Side-chain requirements of an antibody Fv against a Mycobacteroides DUF732 protein

The site on this DUF732 domain-containing protein from Mycobacteroides posed a mixed chemical problem. Its helices and a short loop displayed a phenylalanine, a methionine and several tyrosines among polar side chains, so a binder had to cover hydrophobic surface while accommodating groups that seek hydrogen bonds. All structures and outcomes below were computed, and they remain plausible predictions that no experiment has checked.

Target sequence: MKVGRVSTLVGMAFLSLVNVTTPAARADDTDAEFVRQLNAAGIQTTGTKTGIGNDGRFICNALKMGYAQTSVQYYVKSQYPGYNEANARRFMSIATSTYCPNL

Starting Fv: VH: QVQLVQSGAEVKKPGASVKVSCKASGYTFTDYSISWVRQAPGQGLEWMGVIFDGDLTKYAQKLQGRVTMTTDTSTSTAYMELRSLRSDDTAVYYCARVRKGPFDVWGQGTTVTVSS VL: DIQMTQSPSSLSASVGDRVTITCRASEDIYDLLSWYQQKPGKAPKLLIYAASTLQTGVPSRFSGSGSGTDFTLTISSLQPEDFATYYCQQYLFPATFGQGTKLEIK

In silico complex, binder last:
């Protein structure tokens, strides 16, 4: 069984230890918003903001190009081995809403 | 007609780098990703990696740190650079268009020979 | 990575024969499997994707079947131009190929 990346880091509104986002976006804030939304959904992440964002963008591009959802879920679980199917699908949903909302 | 046309054969010394180009035509370049696959003499096909929308890549674990894939959308061209060449990098290198997972169109191949 | 194992590694057959080549995945890949034909000195050519869907322009004597871990490529009546090496490929992520099956003239 694969064990996912597990983090107890939670956003400030829910005692998150991940950096608090502000109303005014900074230059690279899309990745910060992605991490914030994952934390708000109770989906734990590990690694850097940029690394997590790269996973999100990769998911988005794969889905836009018509890769099967099961293939993309397999990718997510390979990167975050402790995720169950629901967390992997939710991760994908948040990634698409963040990086390719017109998908 | 969809085509991928690759750059010509290369002969390299160990320790050098090689950069192979793959020019696409007959389709909207940014609608598909490009995978690179190599084949050593007498051997099977080995997946090297895939590139999406210019900068997003995933590489085979064995090649991490030695390979860089890029695209130039203005010329509809994909590139694969392999650094720190060794004799066991001798192979034919193919680019292929990825259509929903399968590789539906392949370049003609580029022979790279690494010899001392 | 998902390992793909083909059987047999090679076989000899005559024009007109029905041949089968099998491919086994180390874990469930659903129907995310393609088959390629490669002739000496040429790039591979896509034959079948999604386990059983024939690529446009491929002769109907080629067919694919299977799901999960066990897959089969069948050529119903072998033609002279079918002597080649055949590869299966899973396209979950990352992609991996079987080791190939060389089909030779008897």
């Amino acid at each position: 069984m694969k064990v996912g990346r597990v983090s107890t880091l939670v956003g400030m509104a829910f005692l998150s230890l991940v950096n608090v986002t502000t109303p005014a976006a900074r230059a690279d804030d899309t990745d910060a918003e992605f991490v914030r939304q994952l934390n708000a959904a109770g989906i734990q992440t590990t690694g850097t903001k940029t690394g997590i964002g790269n996973d999100g963008r990769f998911i988005c591009n794969a889905l836009k190009m018509g890769y099967a959802q099961t293939s993309v879920q397999y990718y997510v679980k390979s990167q975050y081995p402790g995720y169950n199917e629901a967390n992997a699908r939710r991760f994908m949903s948040i990634a698409t809403s963040t990086y390719c909302p017109n998908l | 007609q969809v085509q991928l046309v690759q750059s010509g054969a290369e002969v390299k010394k160990p320790g050098a780098s090689v950069k192979v180009s793959c020019k696409a035509s007959g389709y909207t370049f940014t609608d598909y990703s490009i995978s690179w696959v190599r084949q050593a003499p007498g051997q099977g096909l080995e997946w090297m990696g895939v590139i999406f929308d210019g900068d997003l890549t995933k590489y085979a674990q064995k090649l991490q740190g030695r390979v860089t894939m890029t695209t130039d959308t203005s010329t509809s061209t994909a590139y694969m650079e392999l650094r720190s060449l060794r004799s066991d990098d001798t192979a034919v290198y193919y680019c292929a268009r990825v259509r929903k997972g399968p590789f539906d169109v392949w370049g003609q191949g580029t022979t790279v020979t690494v010899s001392s | 990575d998902i390992q793909m194992t083909q059987s047999p590694s090679s076989l000899s057959a005559s024009v007109g024969d029905r041949v089968t080549i099998t491919c086994r995945a180390s874990e469930d890949i659903y129907d995310l499997l393609s088959w390629y034909q490669q002739k000496p000195g040429k790039a591979p050519k896509l034959l079948i994707y999604a386990a059983s869907t024939l690529q446009t322009g491929v002769p109907s004597r080629f067919s694919g079947s299977g799901s999960g871990t066990d897959f089969t490529l069948t050529i119903s009546s072998l033609q002279p131009e079918d002597f080649a090496t055949y590869y299966c490929q899973q396209y979950l992520f990352p992609a991996t190929f079987g080791q190939g099956t060389k089909l030779e003239i008897k």

Binder residues are marked HC (heavy chain) or LC (light chain), and unmarked residues belong to the target. Numbering runs sequentially along each chain rather than by an antibody scheme. Each trial was compared with the parent, the best design up to that point.

1. Carrying LC F93N, the binder was predicted to bind the target less readily. In CDR-L3, LC Phe93 had rested against target Phe58 and Tyr75, whereas the variant could not be placed reliably on the target. A small polar amide probably made a poor partner for these rings. The starting design remained the parent.

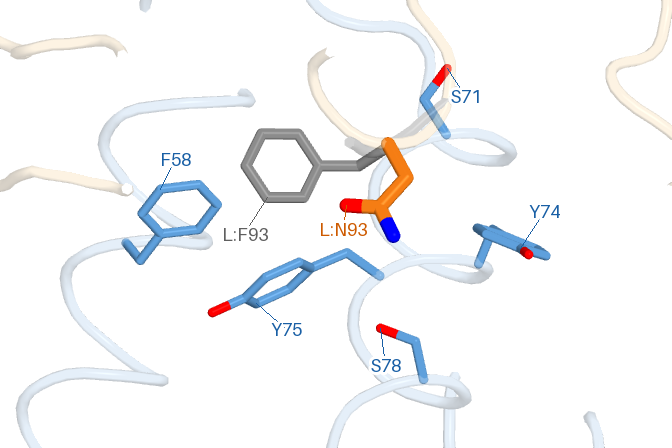
LC F93N, with the old side chain in gray, the new one in orange, and target residues including Phe58, Tyr74 and Tyr75 in blue. Only one of the repeated predictions is pictured each time, with dashes for its possible hydrogen bonds; the discussion ignores those that don't recur across predictions.

2. In the modelled complex, the HC K58Y + LC F93L variant bound more favorably than the parent. In CDR-H2, HC Lys58 had touched only target Phe58, while the tyrosine also reached Tyr75. LC Leu93 kept the contacts with Phe58 and Tyr75, added Tyr67, and formed a backbone-to-backbone hydrogen bond with Tyr75. At Tyr74, LC Pro94 gained contact, while LC Glu27 lost its packing and hydrogen bond. The new side chains may have fitted the aromatic cluster more closely, although neither could be credited alone. Both were carried forward.

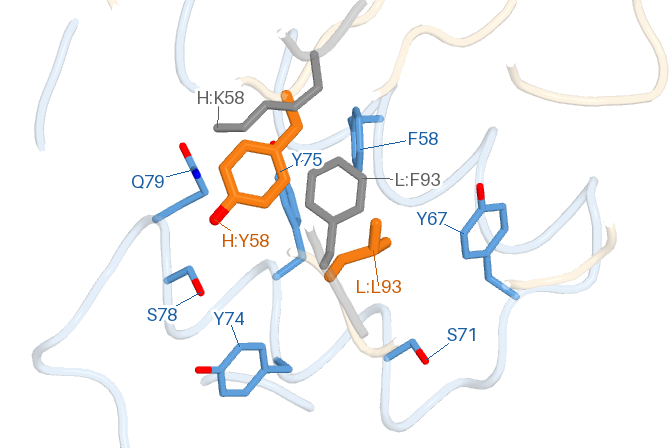
HC K58Y + LC F93L beside target Phe58, Tyr67, Tyr74 and Tyr75.

3. With LC L32F, the binder was predicted to hold the target less firmly. LC Leu32 in CDR-L1 had lain against Ala68. The phenylalanine kept that contact and added Thr70, and LC Glu27 again touched Tyr74. These gains did not explain the decline, and the leucine was retained.

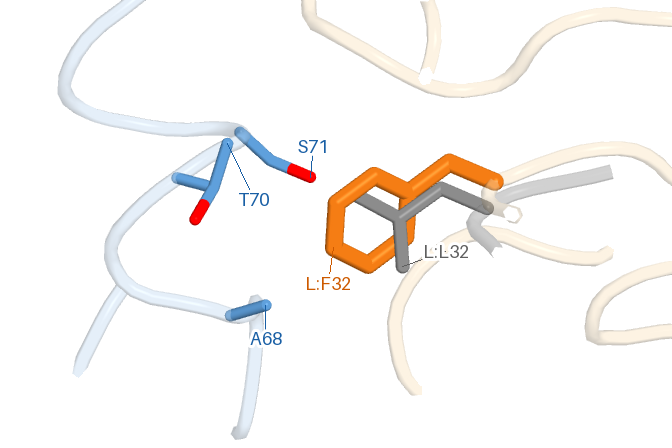
LC L32F with target Ala68, Thr70 and Ser71.

4. With HC V98Y + LC P94L, computed binding came out far weaker than for the parent. HC Val98 in CDR-H3 had contacted Tyr67, and LC Pro94 in CDR-L3 had contacted Tyr74, but the variant yielded no dependable complex. Crowding by the tyrosine or loss of the proline's backbone restraint could have been responsible. Both mutations were discarded.

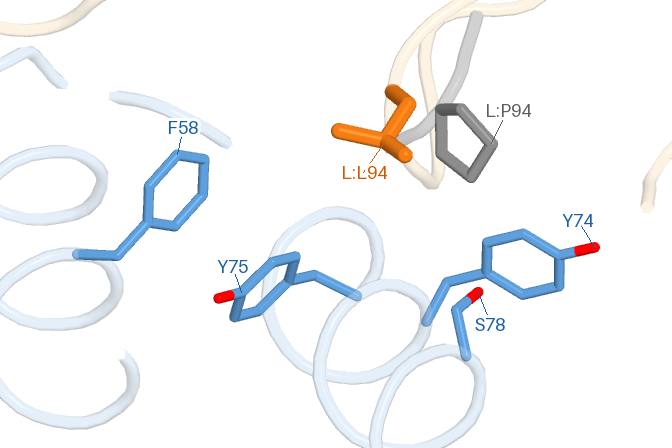
LC P94L, overlaid on the parent's pose, near target Phe58, Tyr74, Tyr75 and Ser78.

5. HC T57P appeared to improve predicted binding. Threonine and proline alike only grazed target Phe58 from this CDR-H2 position, so the contacts offered no explanation. Because proline restricts backbone rotation, it may have steadied the loop between HC Leu56 and HC Tyr58, both interface residues. The variant became the parent.

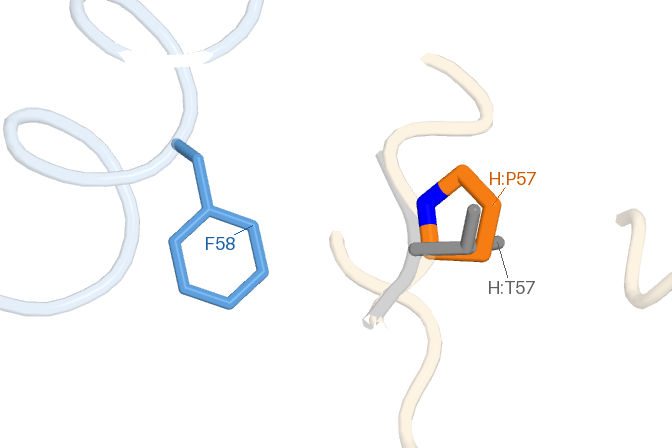
HC T57P next to target Phe58.

6. Carrying LC A95P, the binder was expected to bind the target more readily. Neither residue made lasting contact with the target, which suggested an indirect effect. A second proline directly after LC Pro94 may have held CDR-L3 nearer its bound shape. This mutation was also kept.

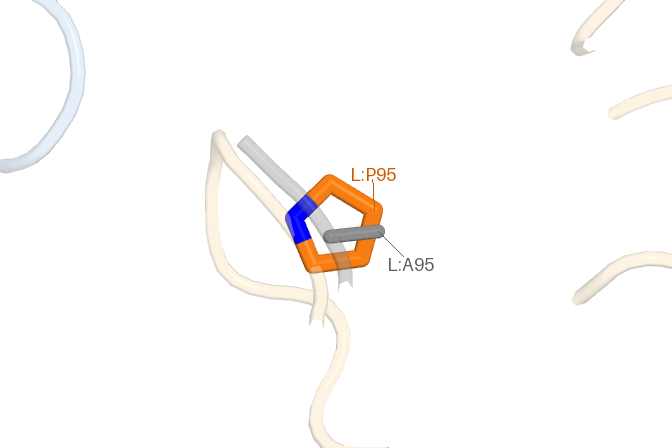
LC A95P, with no target residue near enough to be drawn.

7. In the model, the HC K100L variant bound far less favorably than the parent. HC Lys100 in CDR-H3 had lain against Gly66 in the target's loop, and with leucine the binding geometry became uncertain. Glycine leaves the polar backbone accessible, which may have suited a flexible, charged side chain better than a branched hydrocarbon. The lysine stayed.

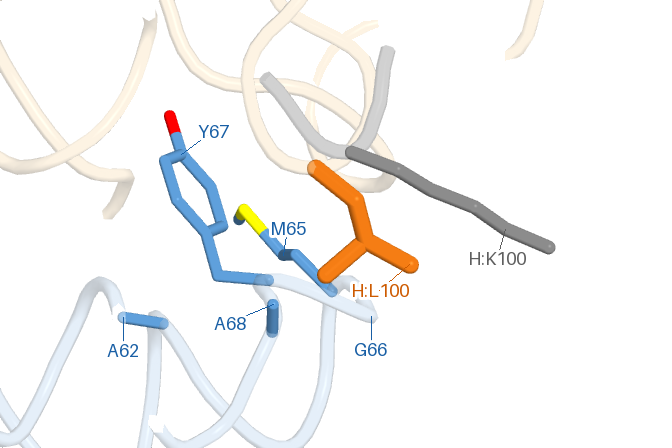
HC K100L, superimposed on the parent's pose, with target Met65, Gly66, Tyr67 and Ala68.

8. With HC F52L + LC L93E, the binder was predicted to hold the target far less firmly. HC Phe52 in CDR-H2 had spanned target Phe58, Asn61, Ala62, Met65 and Tyr67. LC Leu93 had met Phe58, Tyr67 and Tyr75, with backbone hydrogen bonds to Ser71 and Tyr75. No reliable arrangement emerged for the variant. Removing a broad ring and placing a charge among aromatic residues were both plausible costs, but the trial did not separate them. Neither mutation was kept.

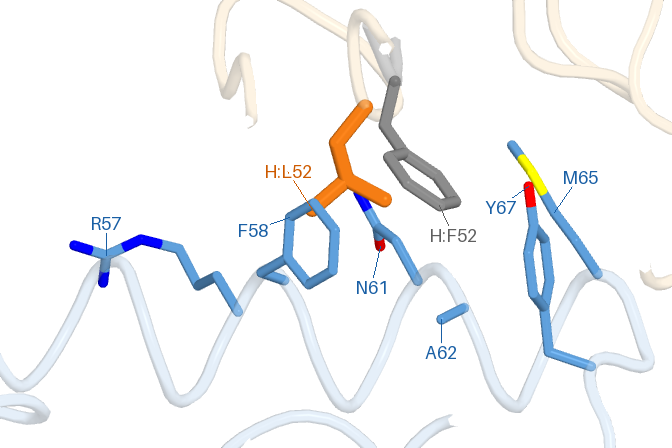
HC F52L, laid onto the parent's pose, among target Phe58, Asn61, Ala62, Met65 and Tyr67.

9. With HC V50Y, modelled binding came out weaker than for the parent. HC Val50 in CDR-H2 had brushed target Phe58 and Tyr67, while the tyrosine brushed only Tyr67. LC Leu93 gained packing against Ser71 and Val72 but lost its backbone hydrogen bond to Ser71. The larger ring seemed to disturb its surroundings while adding little itself, and the valine was retained.

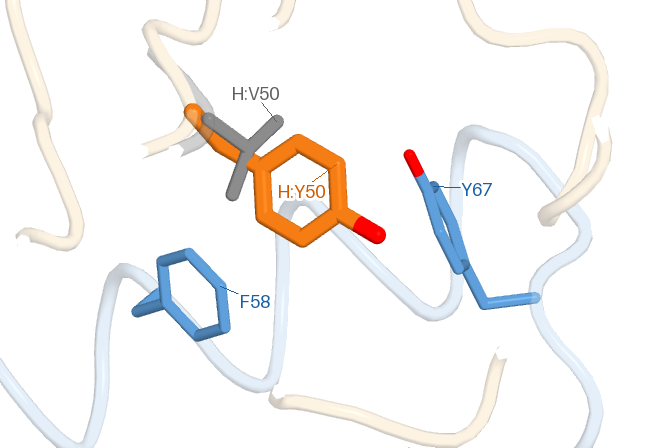
HC V50Y with target Phe58 and Tyr67.

10. LC L93N appeared to impair predicted binding severely. The leucine had nestled among Phe58, Tyr67 and Tyr75, whereas the asparagine variant had no well-defined position on the target. Since the two side chains are similar in size, polarity was the likely problem, in agreement with trials 1 and 8. The parent was unchanged.

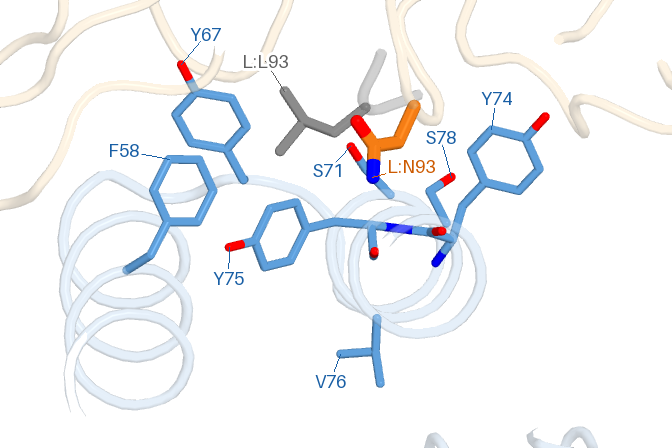
LC L93N, overlaid on the parent's pose, with target Phe58, Tyr67, Ser71 and Tyr75.

11. Carrying LC P94V, the binder was predicted to bind the target far less readily. LC Pro94 had leaned on Tyr74, but the valine only skimmed Tyr75, and the binder shifted. HC Ser33 lost its hydrogen bond to Tyr67, HC Phe52 its packing on that residue, and HC Asp53 its backbone hydrogen bond to Asn61. The proline, which was retained, probably supported a loop shape that helped position both chains.

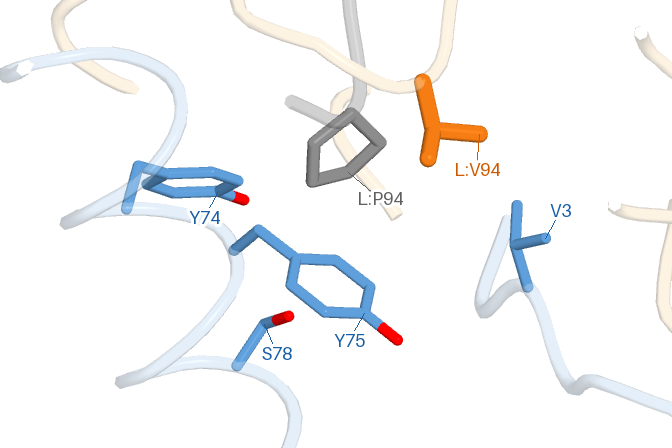
LC P94V near target Tyr74, Tyr75 and Ser78.

12. In the simulated complex, the HC F52Y variant bound far less favorably than the parent. HC Phe52 had fitted against Phe58, Asn61, Ala62, Met65 and Tyr67, and adding a single hydroxyl left no trustworthy binding mode. This largely nonpolar patch may have offered the hydroxyl neither room nor a suitable partner. The phenylalanine stayed.

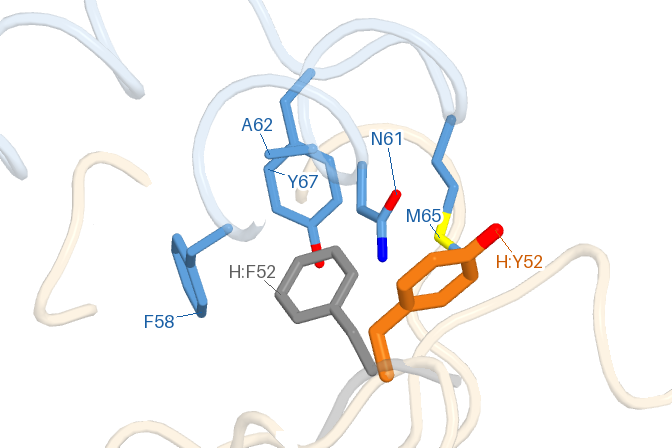
HC F52Y, superimposed on the parent's pose, among target Phe58, Asn61, Ala62, Met65 and Tyr67.

13. With HC S33H, the binder was expected to hold the target less firmly. HC Ser33 in CDR-H1 had hydrogen-bonded to Tyr67. Histidine kept that bond, added one to Asn61 and pressed against Met65 and Tyr67, while HC Tyr58 gained a bond to Ser78 and LC Leu93 gained packing on Ser71. However, HC Phe52 lost Met65, and the backbone hydrogen bonds from HC Asp53 to Asn61 and LC Leu93 to Ser71 disappeared. The displaced interactions apparently mattered more than the new ones, and the serine was kept.

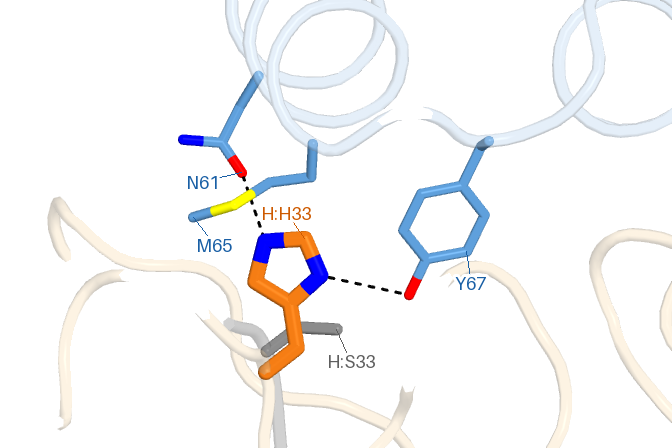
HC S33H with target Asn61, Met65 and Tyr67.

14. With HC Y58K + LC L93F, which reversed trial 2, computed binding came out far weaker than for the parent. HC Lys58 still touched Phe58 and Tyr75, and added a hydrogen bond to Tyr75 and a salt bridge to target Asp55. LC Phe93 lost the Tyr67 contact and the backbone bonds to Ser71 and Tyr75. LC Glu27 replaced LC Pro94 at Tyr74, and HC Asp53 lost its bond to Asn61. The new polar contacts seemingly failed to offset these losses, although the two mutations again went unseparated. The parent was retained.

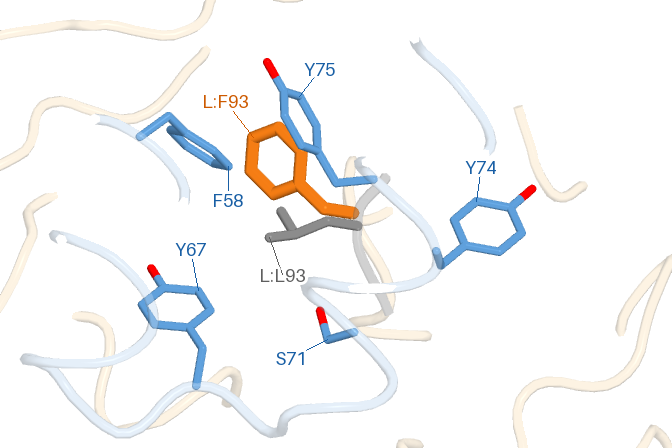
LC L93F beside target Phe58, Tyr67, Ser71, Tyr74 and Tyr75.

15. HC V50F appeared to impair modelled binding. The ring made fuller contact with target Phe58 than the valine had, but LC Leu93 lost its packing on Tyr75 and HC Asp53 its backbone bond to Asn61. As with tyrosine in trial 9, bulk here probably unsettled neighboring interactions. The mutation was dropped.

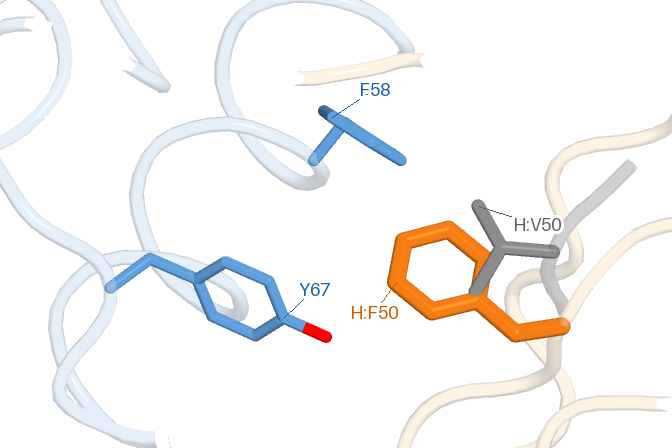
HC V50F with target Phe58 and Tyr67.

16. Carrying HC F52V + LC P94F, the binder was predicted to bind the target far less readily. The mutations replaced both the ring covering the patch around Ala62 and the proline against Tyr74, and no convincing complex resulted. Trials 11 and 12 had shown each position to be sensitive, so either change could have contributed. Neither was adopted.

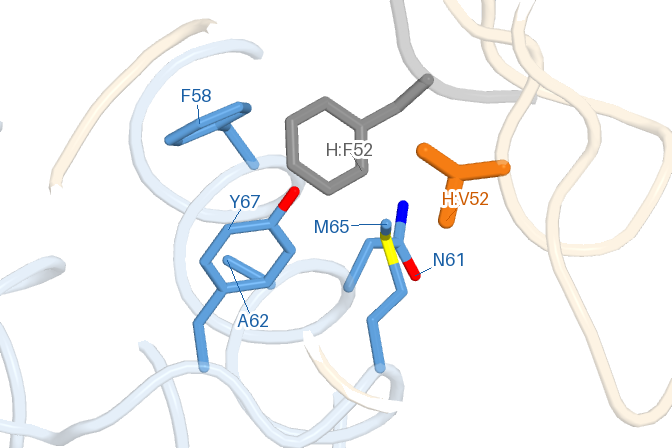
HC F52V among target Phe58, Asn61, Ala62, Met65 and Tyr67.

The best design was the one reached in trial 6, carrying HC T57P + HC K58Y + LC F93L + LC A95P. It was predicted to bind far better than the starting Fv, and its interface was modelled with confidence.

Final Fv: VH: QVQLVQSGAEVKKPGASVKVSCKASGYTFTDYSISWVRQAPGQGLEWMGVIFDGDLPYYAQKLQGRVTMTTDTSTSTAYMELRSLRSDDTAVYYCARVRKGPFDVWGQGTTVTVSS VL: DIQMTQSPSSLSASVGDRVTITCRASEDIYDLLSWYQQKPGKAPKLLIYAASTLQTGVPSRFSGSGSGTDFTLTISSLQPEDFATYYCQQYLLPPTFGQGTKLEIK

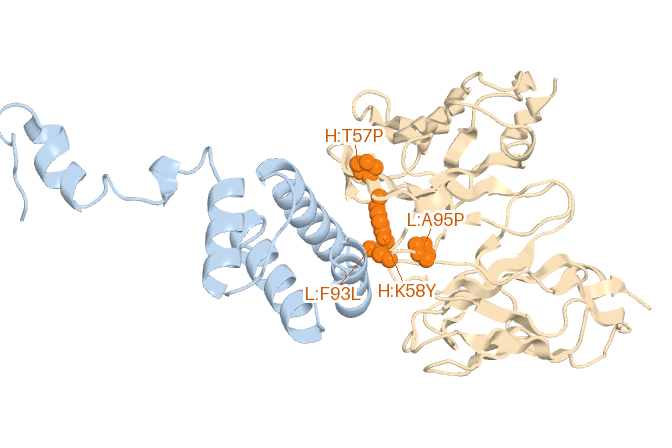
The whole final complex, with the target in pale blue, the binder in pale orange, and side chains that differ from the start as orange spheres.

Overall, the predictions favored closely fitted, largely nonpolar packing on target Phe58, Tyr67, Tyr74 and Tyr75. The interface rested on an unsubstituted phenyl ring at HC 52, tyrosine at HC 58 paired with leucine at LC 93, and proline at LC 94. Around this core, they favored a small hydrogen-bonding serine at HC 33, lysine at HC 100, and preservation of the backbone hydrogen bonds to Asn61, Ser71 and Tyr75. Prolines at HC 57 and LC 95 helped with little or no target contact, probably by restraining their loops.

The predictions disfavored polar side chains at LC 93, a ring hydroxyl at HC 52, leucine at HC 100, replacement of LC Pro94, and bulkier rings at HC 33, HC 50 or LC 32. Added contacts alone did not ensure better predicted binding, particularly when they came at the expense of existing ones.